# Changing a minibinder against an antirepressor domain

The target is an antirepressor protein C-terminal domain-containing protein from Pseudomonadota.

Target sequence: MNAIVNTNIQTMTSLEISELVEKRHDNVKRTIESLVNTGVIVQPQIEDGIKSANGIVPKVYVFTGEQGKRDSIIVVAQLCPEFTARLVDRWQELEEQISSKIIAMPNFSDPVEAARAWADQVEAKRLACKERDHAIETKAHISDKKTATAMATASVKSRQAEKLKEQLGESKNYASVKAVESKTGRKFNWRELKKWCVEHGKKIKDIADANYGTVKIYHKDAWNAVYGINLKNIFS

Starting binder: SEARERYAQFEISVFAEMFMPALNRYFAASGGRFSEAEKDEARRRVEDIQNEGEEQANFDGFTARLAELVRELQ

Structure prediction before any mutation:
């Protein structure tokens, strides 16, 4: 009998929820129990937590799998409405964009209106493509300029150039997944890189990014061990 | 913290799961504006955006990238 070990470690405990929402663990457990009693969530597993300073081992609730994922969000929403408000606000913004286009959909049984709507869509698509292309060019140009400037003088400039390469996620010591995918044309699993780094005590660094504020870069040893990729060979 | 990152990944996963049916309803109502290849590419973009957002544990960045995709589809 082979147990299929799910390497997905996506669980959430009542203690982690307590840390996240900054409320007492007892209050979190009471909320979970109330939601179970009302049938809003499914009873999560109960496990031993970390031994406290006074020698007590508290019981913690553990949310696992897809059911646990949704139930933990419900628990957090009950304890800290700010998380739910953000989620709802973002959903309403996207839904309005989609719905406004549907509401304004032309009557295709009227050929004059259909032709006009088609022309408007083509013009909007061209403008959106121009804006995207400009943003991509600006980002690439800034990166190239920073690298060239950093290499302008002596050994001090050489150290600054290496620091700038790391800030771009394209160094021989650390690289982002996106940078390696762009260089190799391959797809990689960031979860395997993270797992390796955690298991081997390698730090995962953050660098600035226009899209996400920060993005993660992974140590060269993780790239080599997980995928056989030598960052020195693909970044110089 | 790891708890904060895990929760952000959960939020992104659930949001993407809710977004995909809404995207499909938009395509169904769009009167043939999109080829099946264009629809499939948009769906792949949603999956890539979800994966990137989960990697960075960044809900706001994830939703901003979805909004960019919606604008491109208009």
């Amino acid at each position: 009998m082979n147990a299929i070990v799910n390497t997905n470690i996506q669980t959430m405990t009542s203690l982690e929820i307590s840390e996240l929402v900054e409320k007492r663990h007892d209050n979190v457990k009471r909320t979970i129990e109330s939601l179970v009693n009302t049938g809003v969530i499914v009873q999560p597993q109960i496990e031993d937590g970390i031994k406290s300073a006074n020698g007590i081992v508290p019981k913690v609730y553990v949310f696992t799998g897809e059911q646990g994922k949704r139930d933990s969000i419900i628990v957090v929403a009950q304890l800290c409405p700010e998380f739910t408000a953000r989620l709802v606000d973002r959903w309403q913004e996207l839904e309005e964009q989609i719905s406004s286009k549907i509401i304004a959909m032309p009557n295709f049984s009227d050929p004059v209106e259909a032709a006009r709507a088609w022309a408007d869509q083509v013009e909007a698509k061209r403008l959106a493509c121009k804006e995207r292309d400009h943003a991509i060019e600006t980002k690439a140009h800034i990166s190239d300029k920073k690298t060239a400037t950093a290499m302008a003088t002596a050994s001090v400039k050489s150290r600054q150039a290496e620091k700038l390469k790391e800030q771009l996620g394209e160094s021989k010591n650390y690289a982002s997944v996106k940078a390696v995918e762009s260089k190799t044309g391959r797809k990689f699993n960031w979860r395997e890189l993270k797992k390796w780094c955690v298991e081997h005590g390698k730090k995962i660094k953050d660098i600035a990014d226009a899209n996400y504020g920060t993005v993660k870069i992974y140590h060269k040893d993780a790239w080599n061990a997980v995928y056989g990729i030598n960052l020195k060979n693909i970044f110089s | 913290s790891e708890a904060r990152e895990r929760y952000a990944q959960f939020e992104i996963s659930v949001f993407a799961e809710m977004f995909m049916p809404a995207l499909n309803r938009y395509f169904a109502a769009s009167g043939g504006r999109f080829s099946e290849a264009e629809k499939d590419e948009a769906r792949r973009r949603v999956e890539d955006i979800q994966n990137e957002g989960e990697e960075q544990a960044n809900f706001d960045g994830f939703t901003a990238r979805l909004a960019e995709l919606v604008r491109e589809l208009q």

All structures and outcomes here are computed, not measured, and each shift in binding reflects how a predictive model rates the interface.

## Round 1: Y7L and R65Y

Together, Y7L and R65Y are predicted to be severely damaging, so the starting design remains the incumbent. Binder Tyr7, in helix 1, rests against the target's Leu20, Ile73, Val76 and Phe83. Binder Arg65, in helix 3, touches the target's Asn211 and Tyr212, near the like charge of Lys178. The variant has no reliable placement, leaving it unclear which change is responsible.

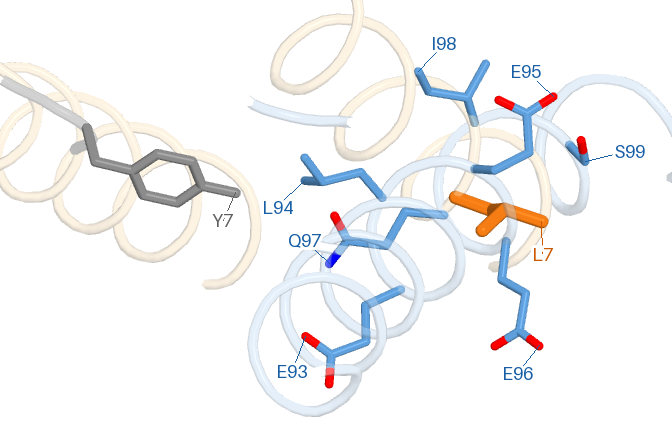
Y7L overlaid on the earlier pose with target residues Glu93 to Ser99, showing the old side chain in gray, the new in orange and the target in blue. The close-ups each come from a single predicted structure, whose polar contacts are dashed; the discussion ignores those that don't recur across predictions.

## Round 2: M18V, A29F and E52Y

M18V, A29F and E52Y come out far behind in the prediction. In helix 2, binder Tyr52 gives up glutamate's salt bridge to target Lys178, instead packing there and hydrogen bonding to Glu181. Binder Val18 still meets target Trp91, while position 29 makes no lasting contact. The binder shifts and its Glu5 loses its salt bridges, so lost charge pairing may contribute.

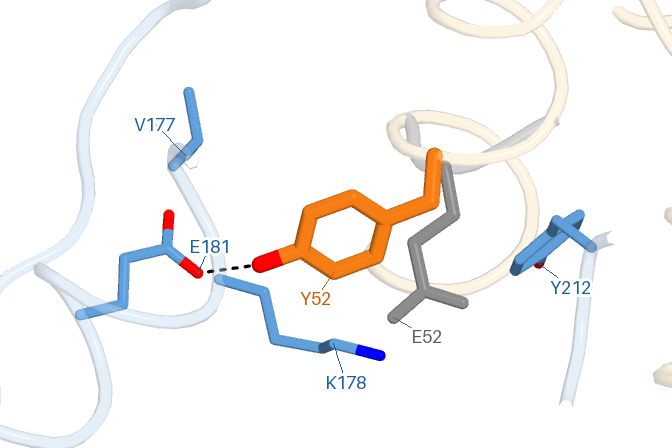
E52Y with target Val177, Lys178, Glu181 and Tyr212, the old binder overlaid on the new pose.

## Round 3: E54I, T63D and A67S

The combination of E54I, T63D and A67S is predicted to be very damaging, and yields no dependable pose. Isoleucine cannot keep binder Glu54's salt bridge to target Arg191. In helix 3, binder Thr63 lies against target Arg90, and Ala67 grazes Leu94 and Gln97. Aspartate and serine favor helices less than the residues they replace, which could add to the cost.

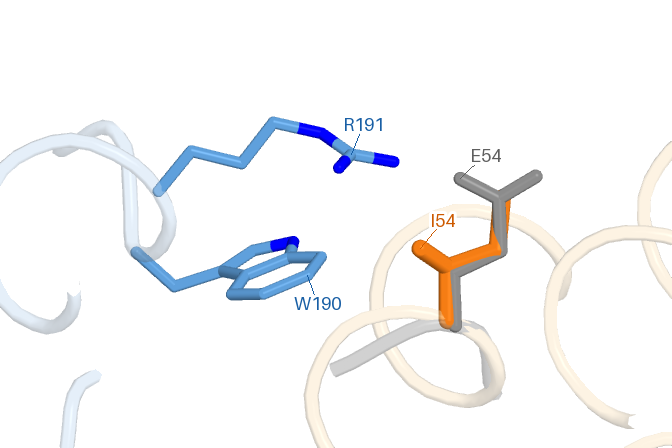
E54I overlaid on the earlier pose beside target Trp190 and Arg191.

## Round 4: F15Y and Y26F

F15Y with Y26F is predicted to be tolerated, finishing about level with the incumbent, which stays. The added hydroxyl accompanies a trade: binder Tyr15 hydrogen bonds to the backbone of target Arg90 and keeps Trp91, but leaves Leu87 and Leu94. In the shifted pose, binder Phe26 loses tyrosine's hold on target Ile98, Lys101 and Ile102. The new bond may offset the reduced packing.

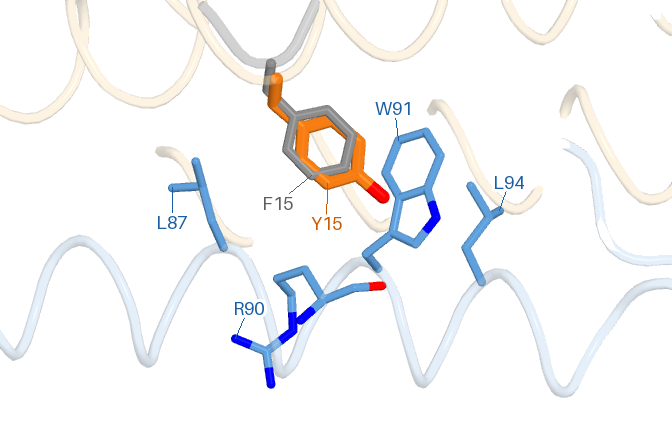
F15Y with target Leu87, Arg90, Trp91 and Leu94, the old binder overlaid on the new pose.

## Round 5: R6L, E11D and N51R

With R6L, E11D and N51R, the design falls far behind in the prediction and cannot be placed with confidence. In the incumbent, binder Arg6 hydrogen bonds to target Thr11's backbone, Glu11 pairs with target Arg86, and Asn51 bonds to target Trp190. Aspartate keeps the charge but shortens its reach, while arginine at 51 brings positive charge to a basic region. Either could hurt.

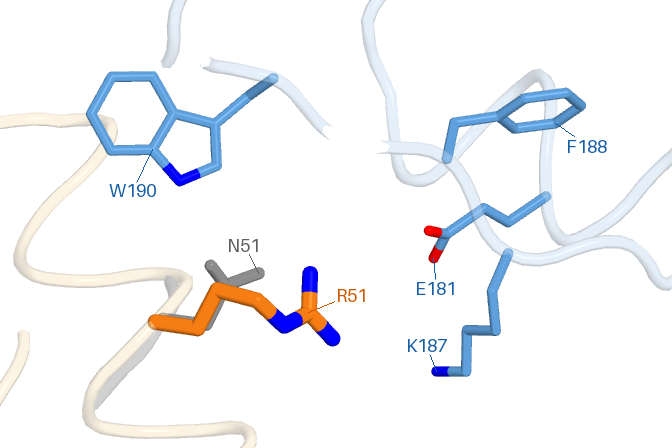
N51R overlaid on the earlier pose among target Glu181, Lys187, Phe188 and Trp190.

## Round 6: F19L and N51Y

Pairing F19L with N51Y is predicted to do heavy damage. Binder Phe19 covers target Trp91 and Leu94, whereas the smaller leucine only brushes Trp91. Binder Tyr51 retains the backbone hydrogen bond to target Trp190, but replaces asparagine's side-chain bond with packing. Both sites give something up, and their effects cannot be separated.

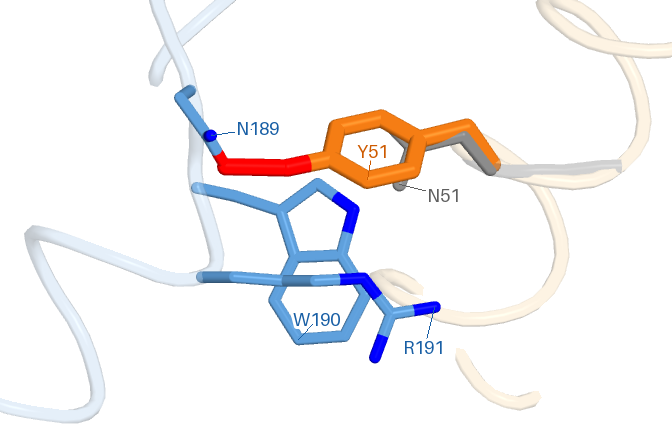
N51Y with target Asn189, Trp190 and Arg191, the old binder overlaid on the new pose.

## Round 7: R6E, Y7E and Q56N

R6E, Y7E and Q56N leave the design well behind in the prediction, by a large margin. Binder Glu6 drops out of contact, and the shorter Asn56 loses glutamine's hydrogen bond to the backbone of target Lys216. Binder Glu7 gains a salt bridge to target Arg86 but abandons the nonpolar patch around Leu20 and Phe83, and the pose shifts. An exposed charge pair is probably poor payment for buried hydrophobic surface.

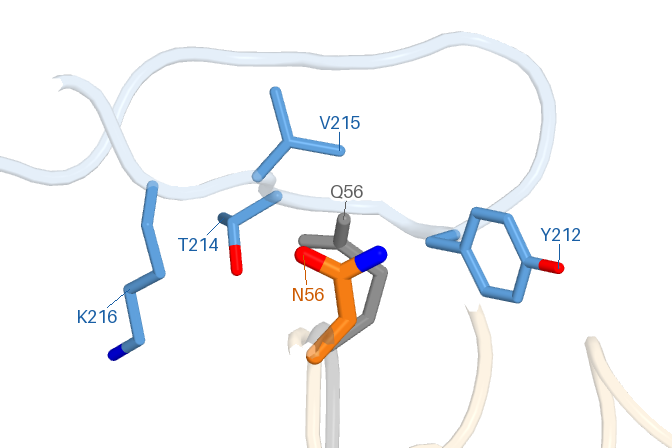
Q56N with target Tyr212, Thr214, Val215 and Lys216, the old binder overlaid on the new pose.

## Round 8: R6M, F19V and I49L

R6M, F19V and I49L are predicted to be advantageous, and all three pass into a new incumbent. Binder Met6 lies against target Glu19, replacing arginine's contacts with Thr11 and Met12. Binder Val19 keeps target Trp91 but not Leu94, and Leu49 skims target Tyr212 as isoleucine did. These contacts do not explain the gain, though they show that position 19 can do without an aromatic ring.

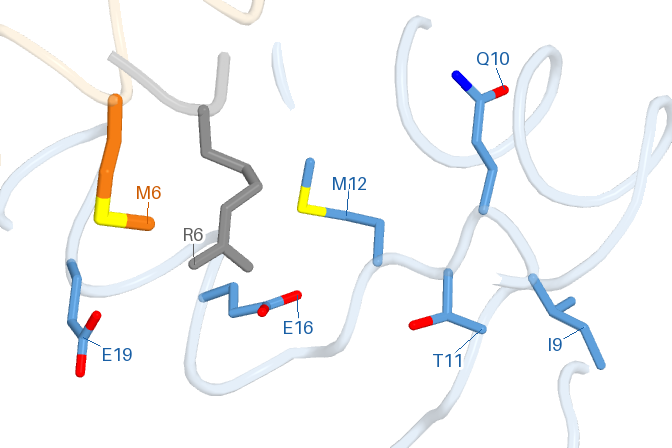
R6M near target Ile9, Gln10, Thr11, Met12, Glu16 and Glu19.

## Round 9: S30V, E54W and E55M

Adding S30V, E54W and E55M is predicted to be highly damaging, with no convincing pose. Binder Ser30 has no stable target contact to lose. The helix 2 glutamates do: Glu54 pairs with target Arg191, and Glu55 packs against target Trp190 and hydrogen bonds to Tyr218. Neutral, greasy replacements may be ill suited to this basic surface.

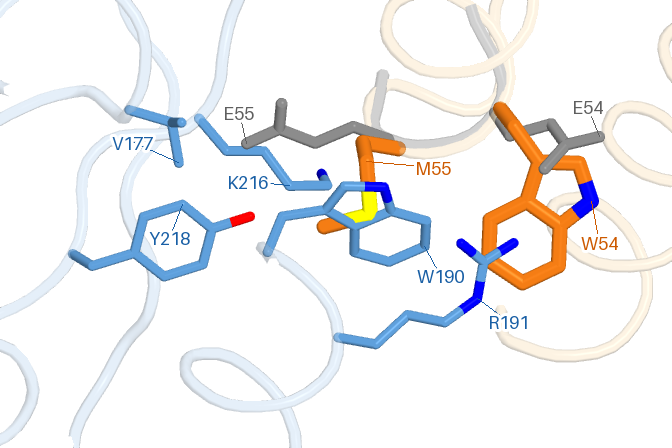
E55M and E54W overlaid on the earlier pose with target Val177, Trp190, Arg191, Lys216 and Tyr218.

## Round 10: N51Y, E52K and F59L

N51Y, E52K and F59L also end far behind the incumbent in the prediction, without a trustworthy placement. Binder Asn51 again gives up its amide near target Trp190, and lysine at 52 would face target Lys178 with a like charge. At the start of helix 3, leucine offers less surface than binder Phe59 spreads over target Arg86, Leu87 and Arg90. Each is a plausible liability.

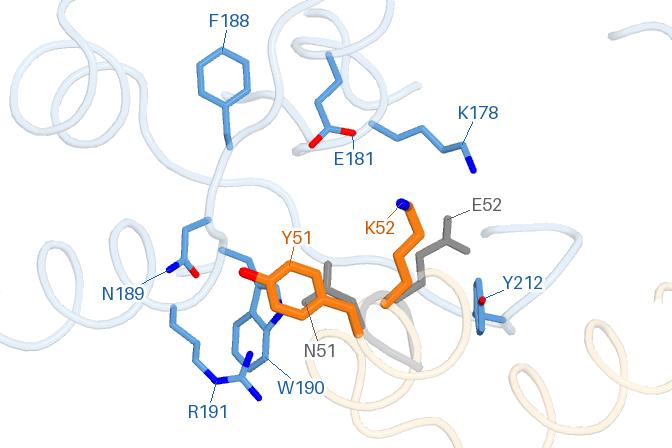
N51Y and E52K overlaid on the earlier pose with target Lys178, Trp190, Arg191, Tyr212 and neighbors.

## Round 11: E52Q and E55R

For E52Q with E55R, the predicted damage is large and the pose unresolved. Glutamine preserves binder Glu52's shape but not the charge that pairs with target Lys178. Arginine reverses the charge of binder Glu55, beside target Trp190 and Tyr218. Since both changes make helix 2 less negative, a poorer electrostatic match is a reasonable inference.

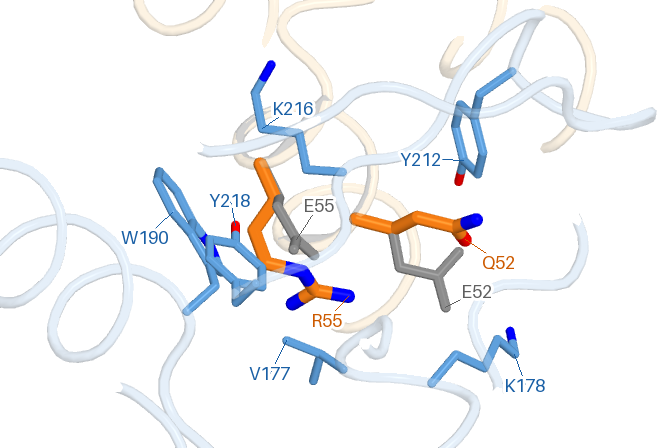
E55R and E52Q overlaid on the earlier pose with target Lys178, Trp190, Tyr212, Lys216 and Tyr218.

## Round 12: E55F and V70Q

E55F and V70Q put the design far behind in the prediction. Phenylalanine cannot make binder Glu55's hydrogen bond to target Tyr218, and glutamine puts a polar group where binder Val70 meets target Leu94. No credible pose emerges to tell these apart, but every replacement of Glu55 so far has accompanied a steep decline.

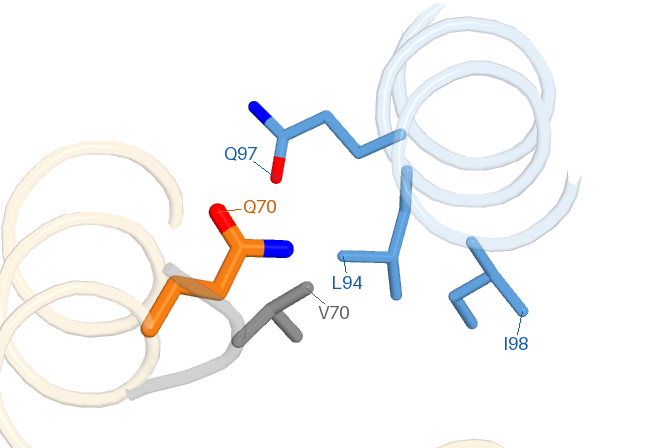
V70Q overlaid on the earlier pose beside target Leu94, Gln97 and Ile98.

## Round 13: N58M and T63D

N58M alongside T63D is predicted to be strongly damaging, leaving the binder's position uncertain. Binder Asn58, in the loop before helix 3, hydrogen bonds to the backbone of target Tyr212, which a methionine side chain cannot replicate. Aspartate at binder position 63 might seem to suit nearby target Arg90, yet both variants carrying it fare badly, though neither tests it alone.

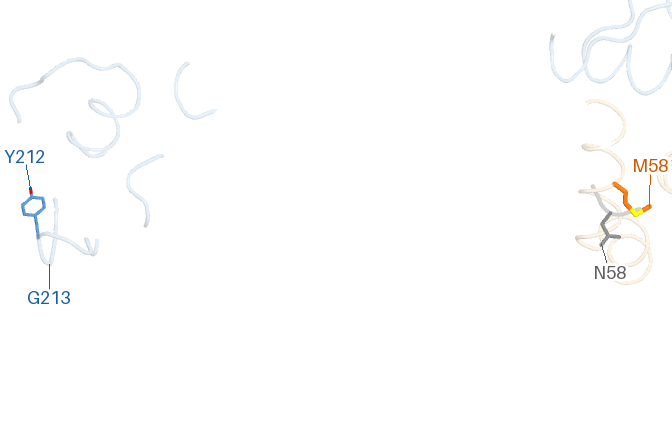
N58M beside target Tyr212 and Gly213.

## Round 14: S13I, M18D and F62M

The set S13I, M18D and F62M trails far behind in the prediction and finds no secure pose. Binder Ser13 and Phe62 only graze target Lys69 and Tyr212, respectively, while Met18 rests on target Trp91. A short, charged aspartate against that ring is the clearest suspect, although losing Phe62 could also disturb the binder's own core.

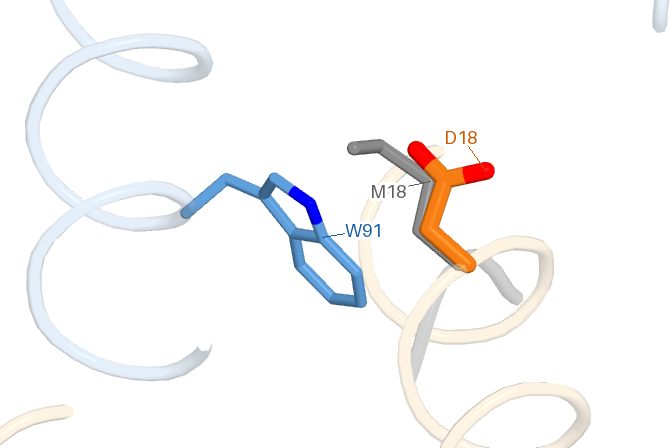
M18D overlaid on the earlier pose beside target Trp91.

## Round 15: G53A and L66A

G53A and L66A are predicted to be damaging, though not drastically. Binder positions 53 and 66 touch target Tyr212 and Leu94 only lightly, both before and after. Elsewhere, binder Gln74 loses its packing against target Lys101. The contacts say little here; trimming leucine to alanine might loosen the packing between the binder's helices.

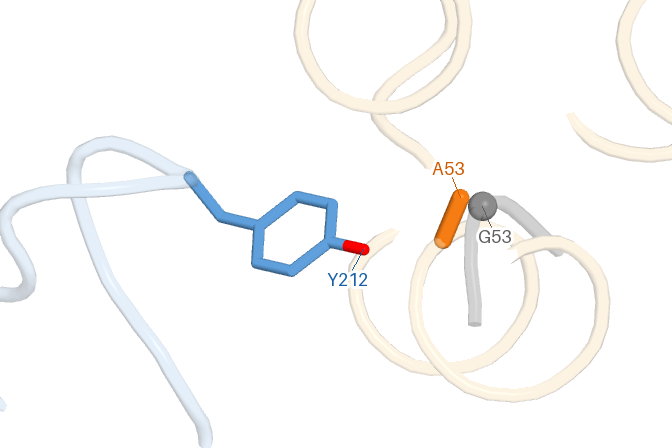
G53A beside target Tyr212.

## Round 16: Y7L and Q74T

Y7L with Q74T comes out ahead in the prediction, and both changes join the incumbent. Binder Leu7 keeps target Leu20 and Phe83 while giving up tyrosine's contact with Cys80 and its hydrogen bond to Phe83's backbone. The terminal Thr74 releases target Gln97 and Lys101. The pose shifts, and binder Glu5 loses its salt bridges.

These losses do not account for the gain, although leucine may let helix 1 settle differently on the nonpolar patch. Y7L also featured in round 1, so its effect evidently depends on the background or the accompanying change.

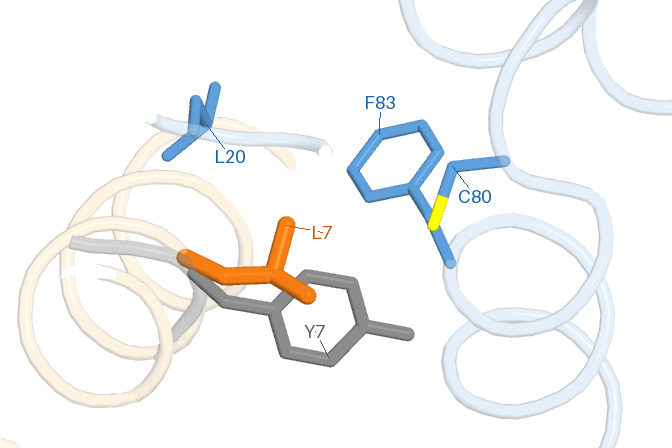
Y7L with target Leu20, Cys80 and Phe83, the old binder overlaid on the new pose.

## Round 17: P21L and F59Q

P21L and F59Q are predicted to be very damaging. Binder Leu21 gains only a glancing contact with target Gln121. Binder Gln59 just reaches target Arg90, where phenylalanine lay across Arg86, Leu87 and Arg90, and the pose moves. As with leucine in round 10, the result suggests that this site favors a broad ring over Leu87 and the arginine stems.

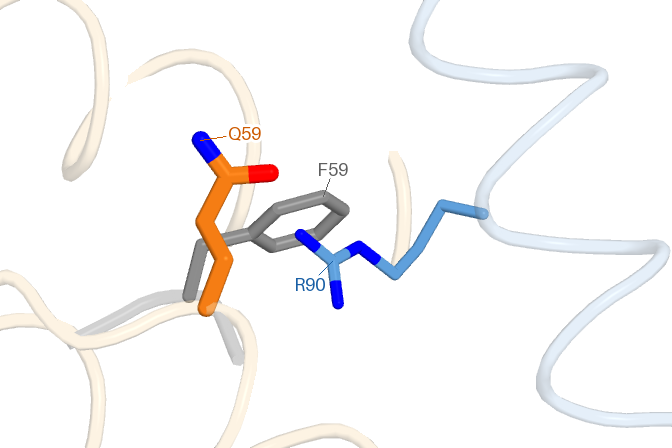
F59Q beside target Arg90, the old binder overlaid on the new pose.

## Round 18: S13T, F15Y and Y26F

S13T, F15Y and Y26F come out behind in the prediction. Binder Thr13 loses serine's faint contact with target Lys69, and Phe26 picks up target Ile102 as the pose shifts. Binder Tyr15 again trades target Leu87 and Leu94 for a backbone bond to Arg90. The aromatic swaps were tolerated in round 4, so the difference may lie in S13T or in the altered incumbent.

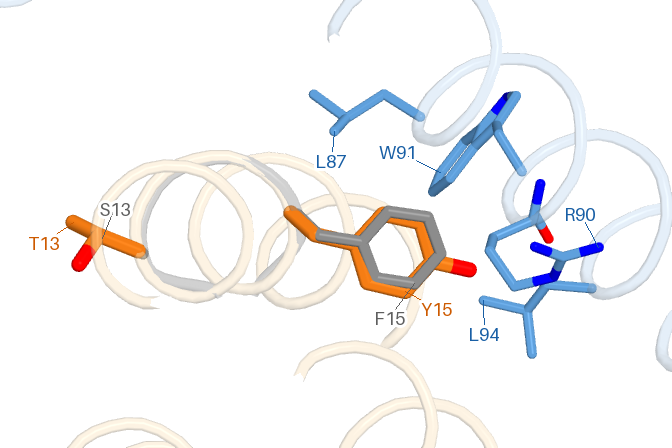
F15Y and S13T with target Leu87, Arg90, Trp91 and Leu94, the old binder overlaid on the new pose.

## The resulting design

The best design is the incumbent from round 16, carrying R6M, Y7L, F19V, I49L and Q74T. It comes out far ahead of the start in the prediction, with a confidently modelled interface.

Final binder: SEAREMLAQFEISVFAEMVMPALNRYFAASGGRFSEAEKDEARRRVEDLQNEGEEQANFDGFTARLAELVRELT

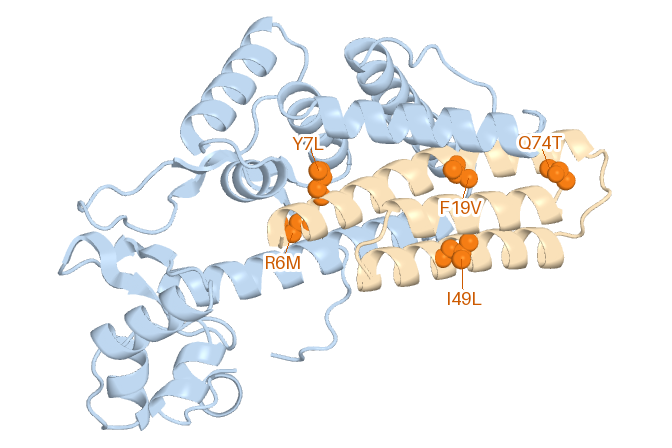
The whole final complex, with the target in pale blue, the binder in pale orange and the side chains that differ from the start as orange spheres.

## What this target wants from a binder

The predictions favor a largely nonpolar face on binder helix 1. Met6, Leu7, Phe10 and Val14 together cover the target patch formed by Leu20, Ile73, Val76 and Phe83. Binder Phe15, Met18 and Val19 gather around target Trp91, with Phe15 also reaching Leu87 and Leu94. Aliphatic side chains serve at positions 6, 7 and 19, although the exact choice and context matter. Farther along, binder Ala22 and Val70 meet target Ile102 and its nonpolar neighbors.

At the target's arginines, the predictions favor packing combined with opposite charge. Binder Phe59 lies over Arg86 and Arg90, with Thr63 also against Arg90, while binder Glu11 and Asp60 form the respective salt bridges.

They disfavor variants that put acids at binder positions 7, 18 or 63, remove the ring at 59, or replace Asn51, Glu52, Glu54 or Glu55. Those helix 2 residues were tested against earlier poses and make no steady contacts in the final one, so their present role is uncertain. Since every change came in combination, the predictions support these patterns more firmly than any single substitution.